The target is a GAF domain-containing protein from an unclassified Variovorax.

Target sequence: MGLPRTLQTLSSILDAEGPSNGLAFLNEGVLHRYSAIYRLSGLTLKNVLLHDKAGKLRPEYLAAIPFDSSYCQFVVRDGQFRTDNSAADTRLRGYSYPSIALSYHSVPILNPSGEIWGTLSHFDTAALPLPDDEFALLKGAAPLLASFLVEP

Starting minibinder sequence: SLEERLRKILQEFERELREVKARGDSPADKKEMERLYFKYFRKLREEAGGDHAAFFAASRTLFQIFMEIDN

In silico complex, binder last:
């Protein structure tokens, strides 16, 4: 009954309503409470946009996250990072920084030179899967959002 | 050994970072320090391959070196 889950629909929302409503559209199709855009500024991830499905005020600990204690480092390392349950993910054995996020599905947002500017993610404190077609939509959304967020 | 190769990468990083820091604290110098951090982060990733625990230990040290010198 909702709008088609396509890049064309997202592009239309971005053009008509801006990136906050585009992010909300991306969140509407997934179970995750949060969808977010973080900018990598030096070695800090600074929150640019947060959609909270519960509509609550953003907690201070989501405003800025050190790179070394963020899941964003795995986006930088590997080009994307997905976990349905970080507590059960064997790839994270030896990673000593606890995160409130059990589920985290994230892609890079690139600047015009192809370098990482930040991340676009769905995350939640609960262990949750993300359907592959919603992750594909997230991957396609990053360049569209970049045109609204990344200044020349 | 992997441990020795990762240690060598970290030593090279520290040396180069200290050289840039010694030049000063201009915006260009700070950008160069950040560029070095991500250059060596990538080197650690390439060297560690699929050994996640070795990568995390080396990457943590990389970040600690940066924060200490950047102060």
């Amino acid at each position: 009954m909702g709008l088609p889950r396509t890049l064309q629909t997202l592009s239309s929302i971005l053009d008509a309503e801006g990136p906050s409503n585009g992010l909300a559209f991306l969140n509407e199709g997934v179970l995750h409470r949060y969808s977010a855009i973080y900018r990598l500024s030096g070695l800090t991830l600074k929150n640019v946009l947060l959609h909270d499905k519960a509509g609550k005020l953003r907690p201070e600990y989501l405003a800025a996250i050190p790179f070394d204690s963020s899941y964003c480092q795995f986006v930088v390392r590997d080009g994307q990072f997905r976990t349905d349950n970080s507590a059960a993910d064997t790839r994270l054995r030896g990673y000593s920084y606890p995160s409130i996020a059990l589920s985290y599905h994230s892609v890079p947002i690139l600047n015009p030179s192809g370098e990482i500017w930040g991340t676009l993610s769905h995350f939640d404190t609960a262990a949750l899967p993300l359907p592959d077609d919603e992750f594909a939509l997230l991957k396609g959304a990053a360049p569209l959002l970049a045109s609204f967020l990344v200044e020349p | 050994s992997l441990e020795e190769r990762l240690r060598k990468i970290l030593q090279e990083f520290e040396r180069e970072l200290r050289e840039v820091k010694a030049r000063g604290d201009s915006p260009a110098d700070k950008k160069e320090m950040e560029r070095l951090y991500f250059k060596y982060f990538r080197k650690l990733r390439e060297e560690a391959g699929g050994d996640h625990a070795a990568f995390f230990a080396a990457s943590r040290t990389l970040f600690q070196i940066f924060m200490e010198i950047d102060n």

Every structure and binding outcome described here is a computational prediction rather than a measurement.

## Mutant 1: F56→W

F56→W is predicted to render the binder far less sticky toward the target. In the starting design, F56 on the binder's third helix nestles against target F74 and the loop formed by L92, R93, G94 and Y95. With tryptophan there, the model finds no convincing way to dock the binder. The site probably suits a single ring and cannot accommodate the larger indole. The starting design remains the incumbent, the best design so far and the parent of the next mutant.

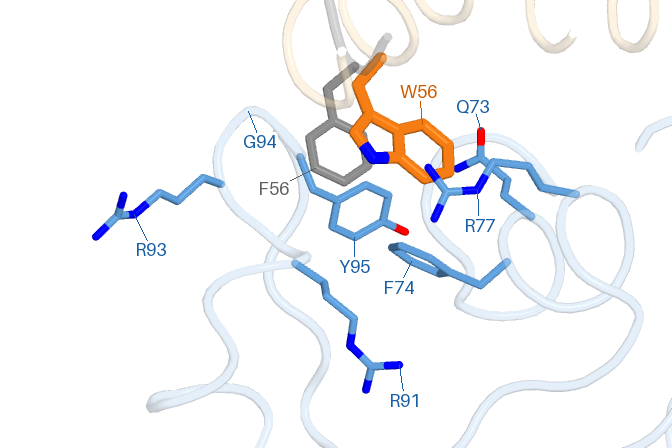
F56→W, with the old side chain in gray, the new one in orange and target residues, including F74, R93, G94 and Y95, in blue. The close-ups each come from a single predicted structure, whose polar contacts are dashed; some don't hold up in repeat predictions, and the text doesn't count them.

## Mutant 2: F41→N

In the prediction, F41→N renders the binder much less potent at binding the target. F41, on the binder's second helix, lies across target F67, Q73, V76 and R77, whereas the mutant has no reliable placement. Asparagine is small and polar, and presumably cannot cover the surface that the phenyl ring buries.

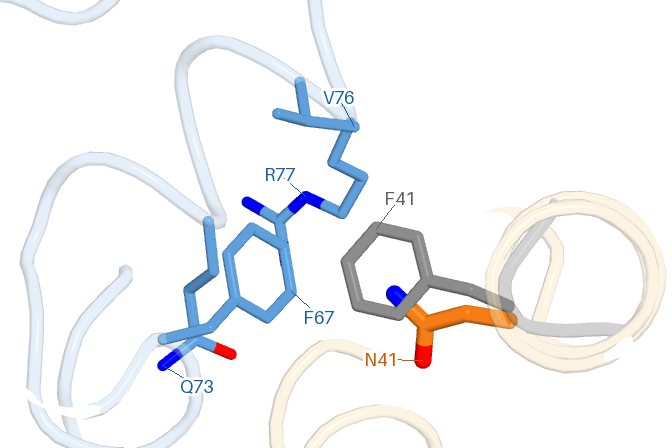
F41→N, overlaid on the incumbent's pose, with target F67, Q73, V76 and R77.

## Mutant 3: F38→Y

The modelled grip of the F38→Y mutant on the target loosens sharply. Binder F38, also on helix 2, meets a hydrophobic patch made of target L40, L43 and F67. Tyrosine adds only a hydroxyl, yet the binding mode becomes uncertain. A likely cost is burying that polar group among side chains that offer it no hydrogen bond.

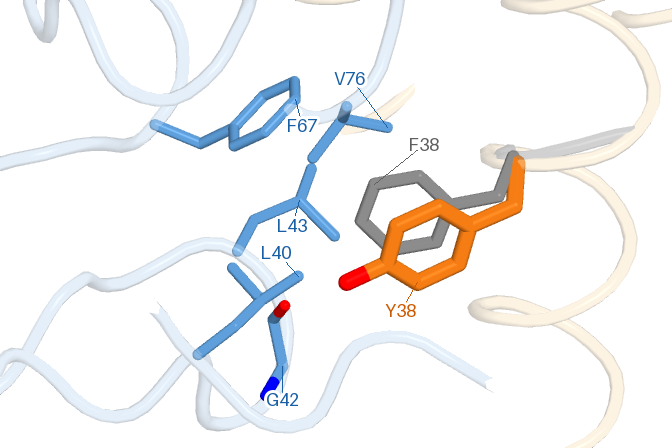
F38→Y, overlaid on the incumbent's pose, with target L40, G42, L43, F67 and V76.

## Mutant 4: Y37→K

By the model's reckoning, the Y37→K mutant is a far weaker binder than the incumbent. Y37 on binder helix 2 rests against target L43 and F67, while the lysine version yields no trustworthy complex. A flexible, charged chain seems a poor replacement for a flat ring beside these nonpolar residues.

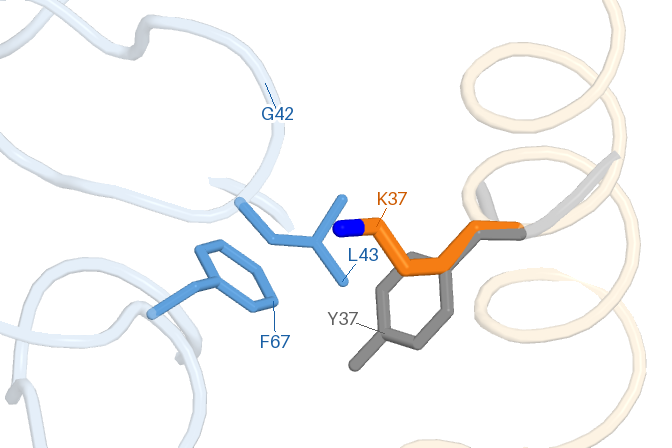
Y37→K, overlaid on the incumbent's pose, with target G42, L43 and F67.

## Mutant 5: H52→N

Carrying H52→N, the predicted complex appears more stable than the incumbent's. H52 on binder helix 3 simply leans on target R91. Asparagine instead forms hydrogen bonds to target R77 and to the backbone of R91. Its compact amide can both donate and accept hydrogen bonds, which plausibly suits this polar part of the site. Elsewhere, binder R60 loses its packing against target Y97, but the balance is favorable, and this mutant becomes the incumbent.

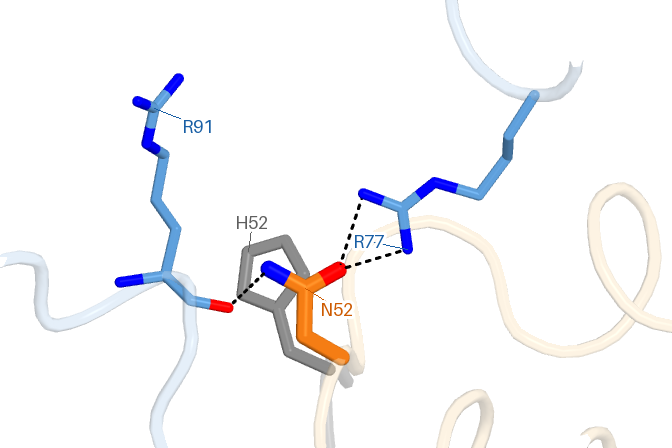
H52→N beside target R77 and R91.

## Mutant 6: R60→D + F63→I

Together, R60→D + F63→I render the binder far less sticky toward the target in the model. Both positions lie on binder helix 3, where R60 only grazes target D68, S96 and Y97, and F63 presses against target L43 and D68. The mutant settles into no clear arrangement. Aspartate may be repelled by target D68, and isoleucine may fit less well than a ring, but the paired substitutions do not separate these possibilities.

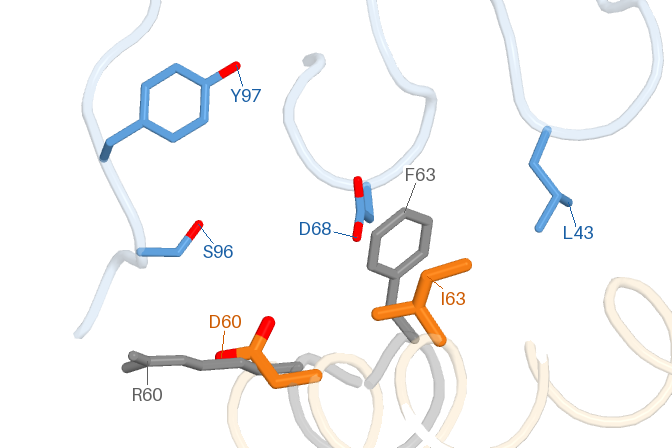
R60→D + F63→I with target L43, D68, S96 and Y97.

## Mutant 7: F63→N

F63→N is expected to render the binder much less potent at binding the target. The ring that covers target L43 and D68 gives way to a short amide, and the docking is no longer dependable. Since binder R60 is retained, this mutant shows that position 63 matters in its own right, probably by shielding the target's leucine from water.

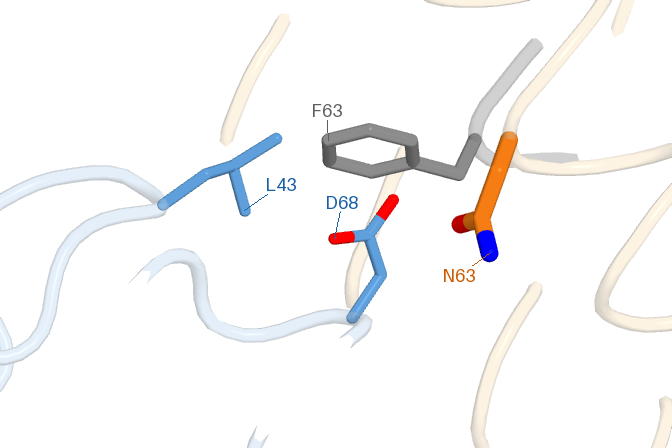
F63→N beside target L43 and D68.

## Mutant 8: F38→T

The computed grip of the F38→T mutant loosens greatly. Where phenylalanine reaches target L40, L43 and F67, threonine gives no credible bound structure. It is probably too short and polar for the patch, and its β-branched side chain is also less favorable in a helix. Taken with F38→Y, the result suggests that this binder position needs both bulk and a nonpolar tip.

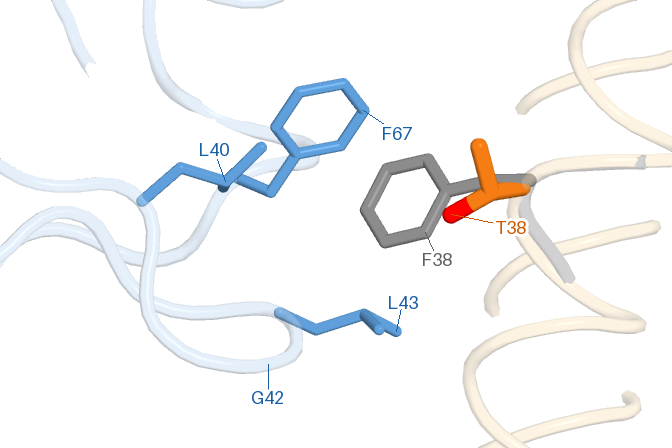
F38→T, overlaid on the incumbent's pose, with target L40, G42, L43 and F67.

## Mutant 9: R45→L

The model reckons the R45→L mutant a weaker binder than the incumbent. R45 on binder helix 2 lies along target R77 and donates a hydrogen bond to its backbone. Leucine keeps the packing but cannot make the bond, while binder R42 gains a hydrogen bond to the backbone of target V76. This exchange does not clearly explain the loss. One possibility is that leucine's branched bulk sits awkwardly against target R77.

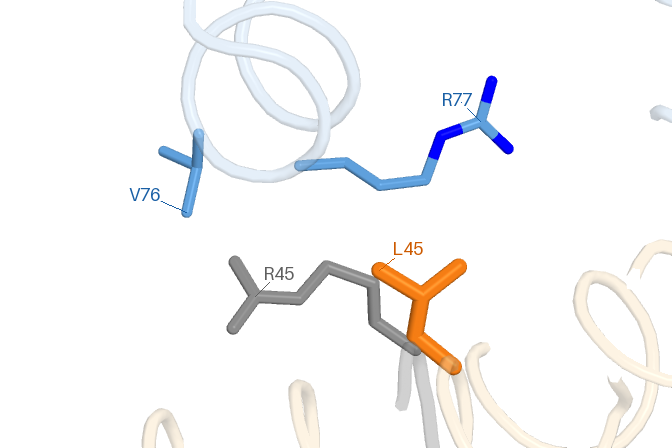
R45→L beside target V76 and R77.

## Mutant 10: F55→D

With F55→D, the modelled complex appears far less stable than the incumbent's. F55 on binder helix 3 lies against target R77. Aspartate might seem a natural partner for arginine, but the mutant cannot be placed with any assurance. An aromatic face can cover an arginine's aliphatic stem or flat guanidinium group, and a short carboxylate apparently cannot replace that contact.

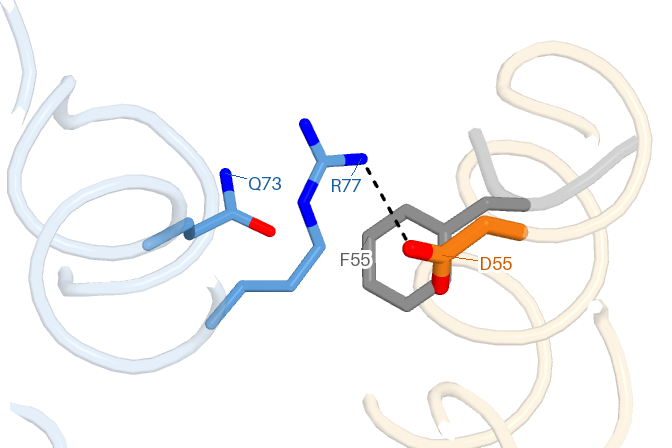
F55→D beside target Q73 and R77.

## Mutant 11: A53→E + F66→Y

A53→E + F66→Y is predicted to render the binder stickier toward the target. On binder helix 3, A53 scarcely reaches target R93, whereas the longer glutamate packs against it. Their opposite charges may help, although no salt bridge is modelled. Farther along the helix, Y66 keeps the contact that F66 makes with target L43. Neither substitution is tested alone, so the credit belongs to the pair, and both join H52→N in the new incumbent.

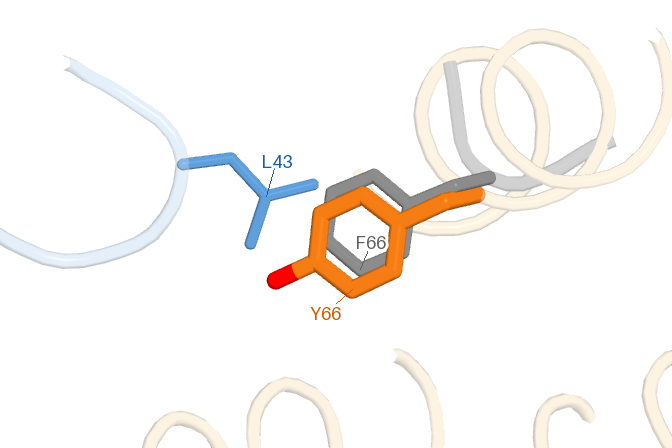
F66→Y beside target L43.

## Mutant 12: Y37→H

Y37→H renders the binder far less potent at binding the target, according to the prediction. Histidine preserves a ring at the position facing target L43 and F67, yet no well-defined complex emerges. Imidazole is smaller and more polar than the tyrosine ring. As with lysine, the missing ingredient is probably a broad hydrophobic face.

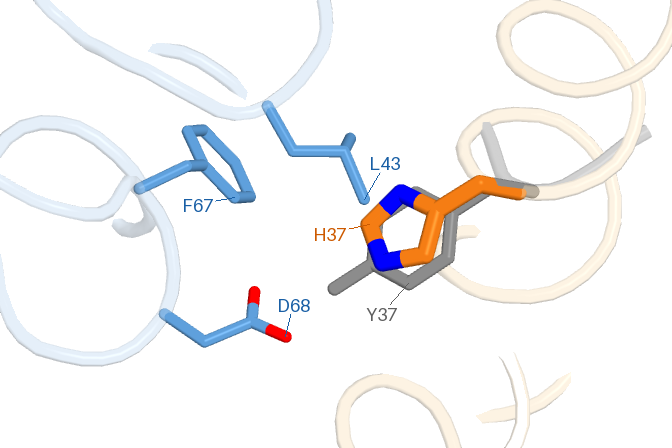
Y37→H with target L43, F67 and D68.

## Mutant 13: R60→T

The predicted grip of the R60→T mutant on the target loosens severely. In the current incumbent, binder R60 forms a hydrogen bond to target S96. Threonine loses this bond and merely brushes target D68 and Y97. Arginine's reach, and perhaps its positive charge near D68, seem important here. The result also suggests that R60→D may contribute to the loss in mutant 6.

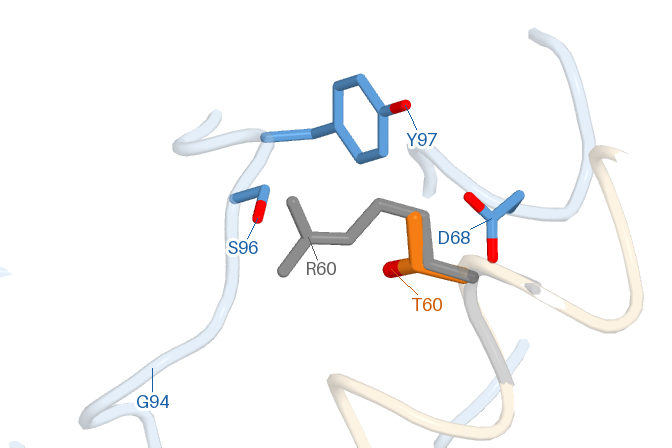
R60→T with target D68, G94, S96 and Y97.

## Mutant 14: F63→Q

By the model's estimate, the F63→Q mutant is a much weaker binder than the incumbent. Phenylalanine sits against target L43 and D68, but with glutamine the binder's position is unresolved. Glutamine is longer than the asparagine of mutant 7 and also fares badly, which implies that extra reach does not make an amide a substitute for the ring.

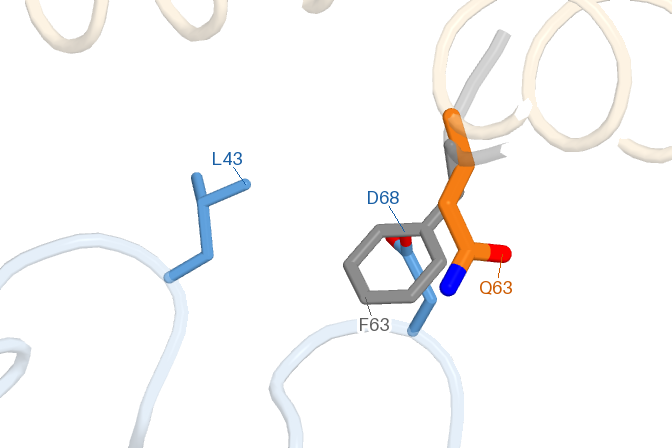
F63→Q beside target L43 and D68.

## Mutant 15: F41→L

Carrying F41→L, the computed complex appears far less stable than the incumbent's. Leucine keeps this binder position hydrophobic, but gives no reliable counterpart to the ring's contacts with target F67, Q73, V76 and R77. Since both a polar and an aliphatic replacement do poorly, the size and flatness of phenylalanine probably matter as well as its hydrophobicity.

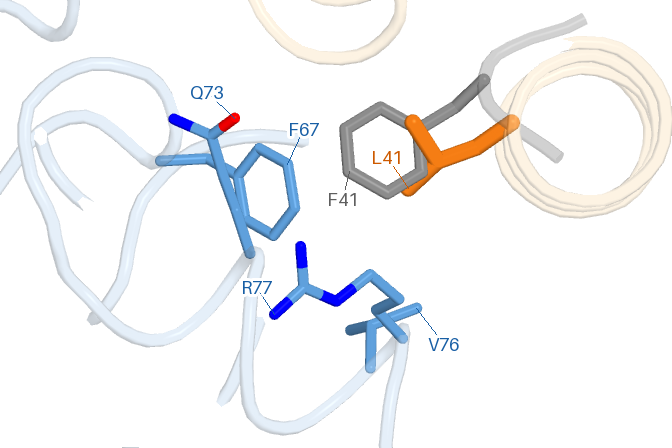
F41→L with target F67, Q73, V76 and R77.

## Mutant 16: R42→K + F63→Q

In the model, R42→K + F63→Q leaves the binder much less sticky toward the target. R42 on binder helix 2 has no persistent target contact in the incumbent, while F63 covers target L43 and D68. The double mutant has no convincing docked form. F63→Q alone causes a large loss from the same incumbent, so it suffices as an explanation. The lysine does not rescue it, and its own effect remains unknown.

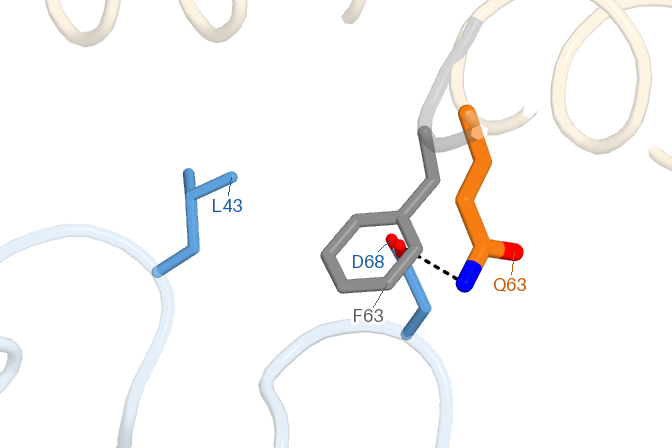
F63→Q in the double mutant, with target L43 and D68.

## Mutant 17: R45→A

R45→A is predicted to render the binder more potent at binding the target. In the incumbent, binder R45 packs against target R77, hydrogen-bonds to its backbone and forms a salt bridge with target D78. Alanine retains only the packing, while binder S59 on helix 3 gains a hydrogen bond to target Q73.

Leucine also lacks arginine's polar groups yet does worse than its own parent, so small size may be the advantage. A methyl group could let the helices settle more comfortably against the target, and alanine itself favors helix formation. This mutant becomes the incumbent.

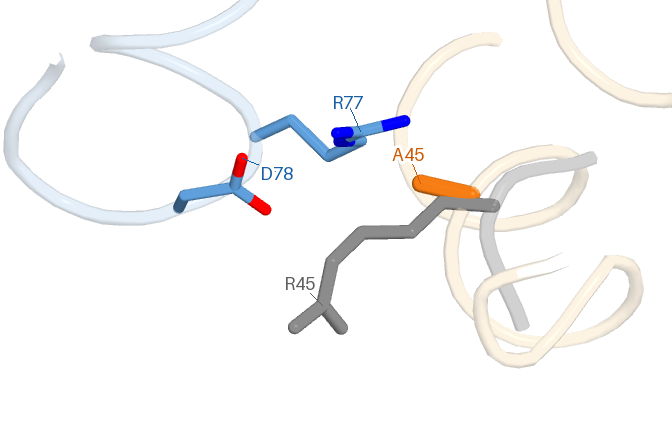
R45→A beside target R77 and D78.

## The final design

The best design overall carries R45→A + H52→N + A53→E + F66→Y. It is predicted to bind far better than the starting design, and its interface is modelled with confidence.

Final sequence: SLEERLRKILQEFERELREVKARGDSPADKKEMERLYFKYFRKLAEEAGGDNEAFFAASRTLFQIYMEIDN

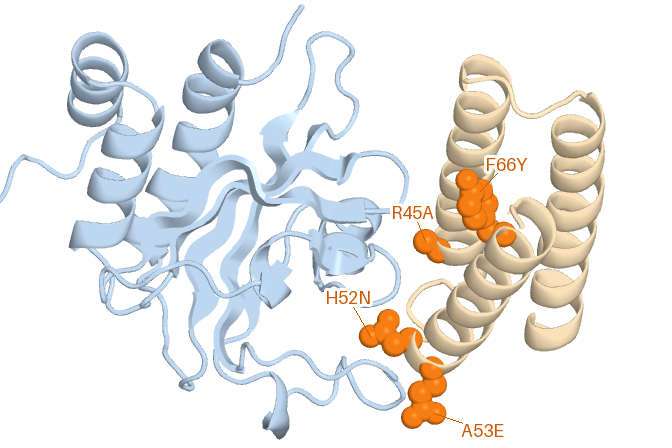
The whole final complex, with the target in pale blue, the binder in pale orange and the side chains that differ from the start as orange spheres.

## What the target wants from a binder

The predictions favor an aromatic face spread over two binder helices. On helix 2, Y37 and F38 cover the hydrophobic patch around target L43 and F67, and F41 spans target F67, Q73, V76 and R77. On helix 3, F55 lies against target R77, F56 fits between target F74 and the L92–Y95 loop, and F63 covers target L43 and D68.

Around this core, the model prefers well-placed polar side chains on the binder: asparagine at 52 for target R77 and the R91 backbone, serine at 59 for target Q73, and a long arginine at 60 for target S96. Glutamate at 53 and tyrosine at 66 are favored as a pair. At binder position 45, a small alanine is preferred even at the price of a salt bridge.

The predictions argue against leucine at 45, against shortening R60, and above all against polar or charged replacements for the core rings. Even conservative substitutions such as F38→Y, F41→L and F56→W carry large computed penalties, so the favored course is to preserve those rings and refine the positions around them.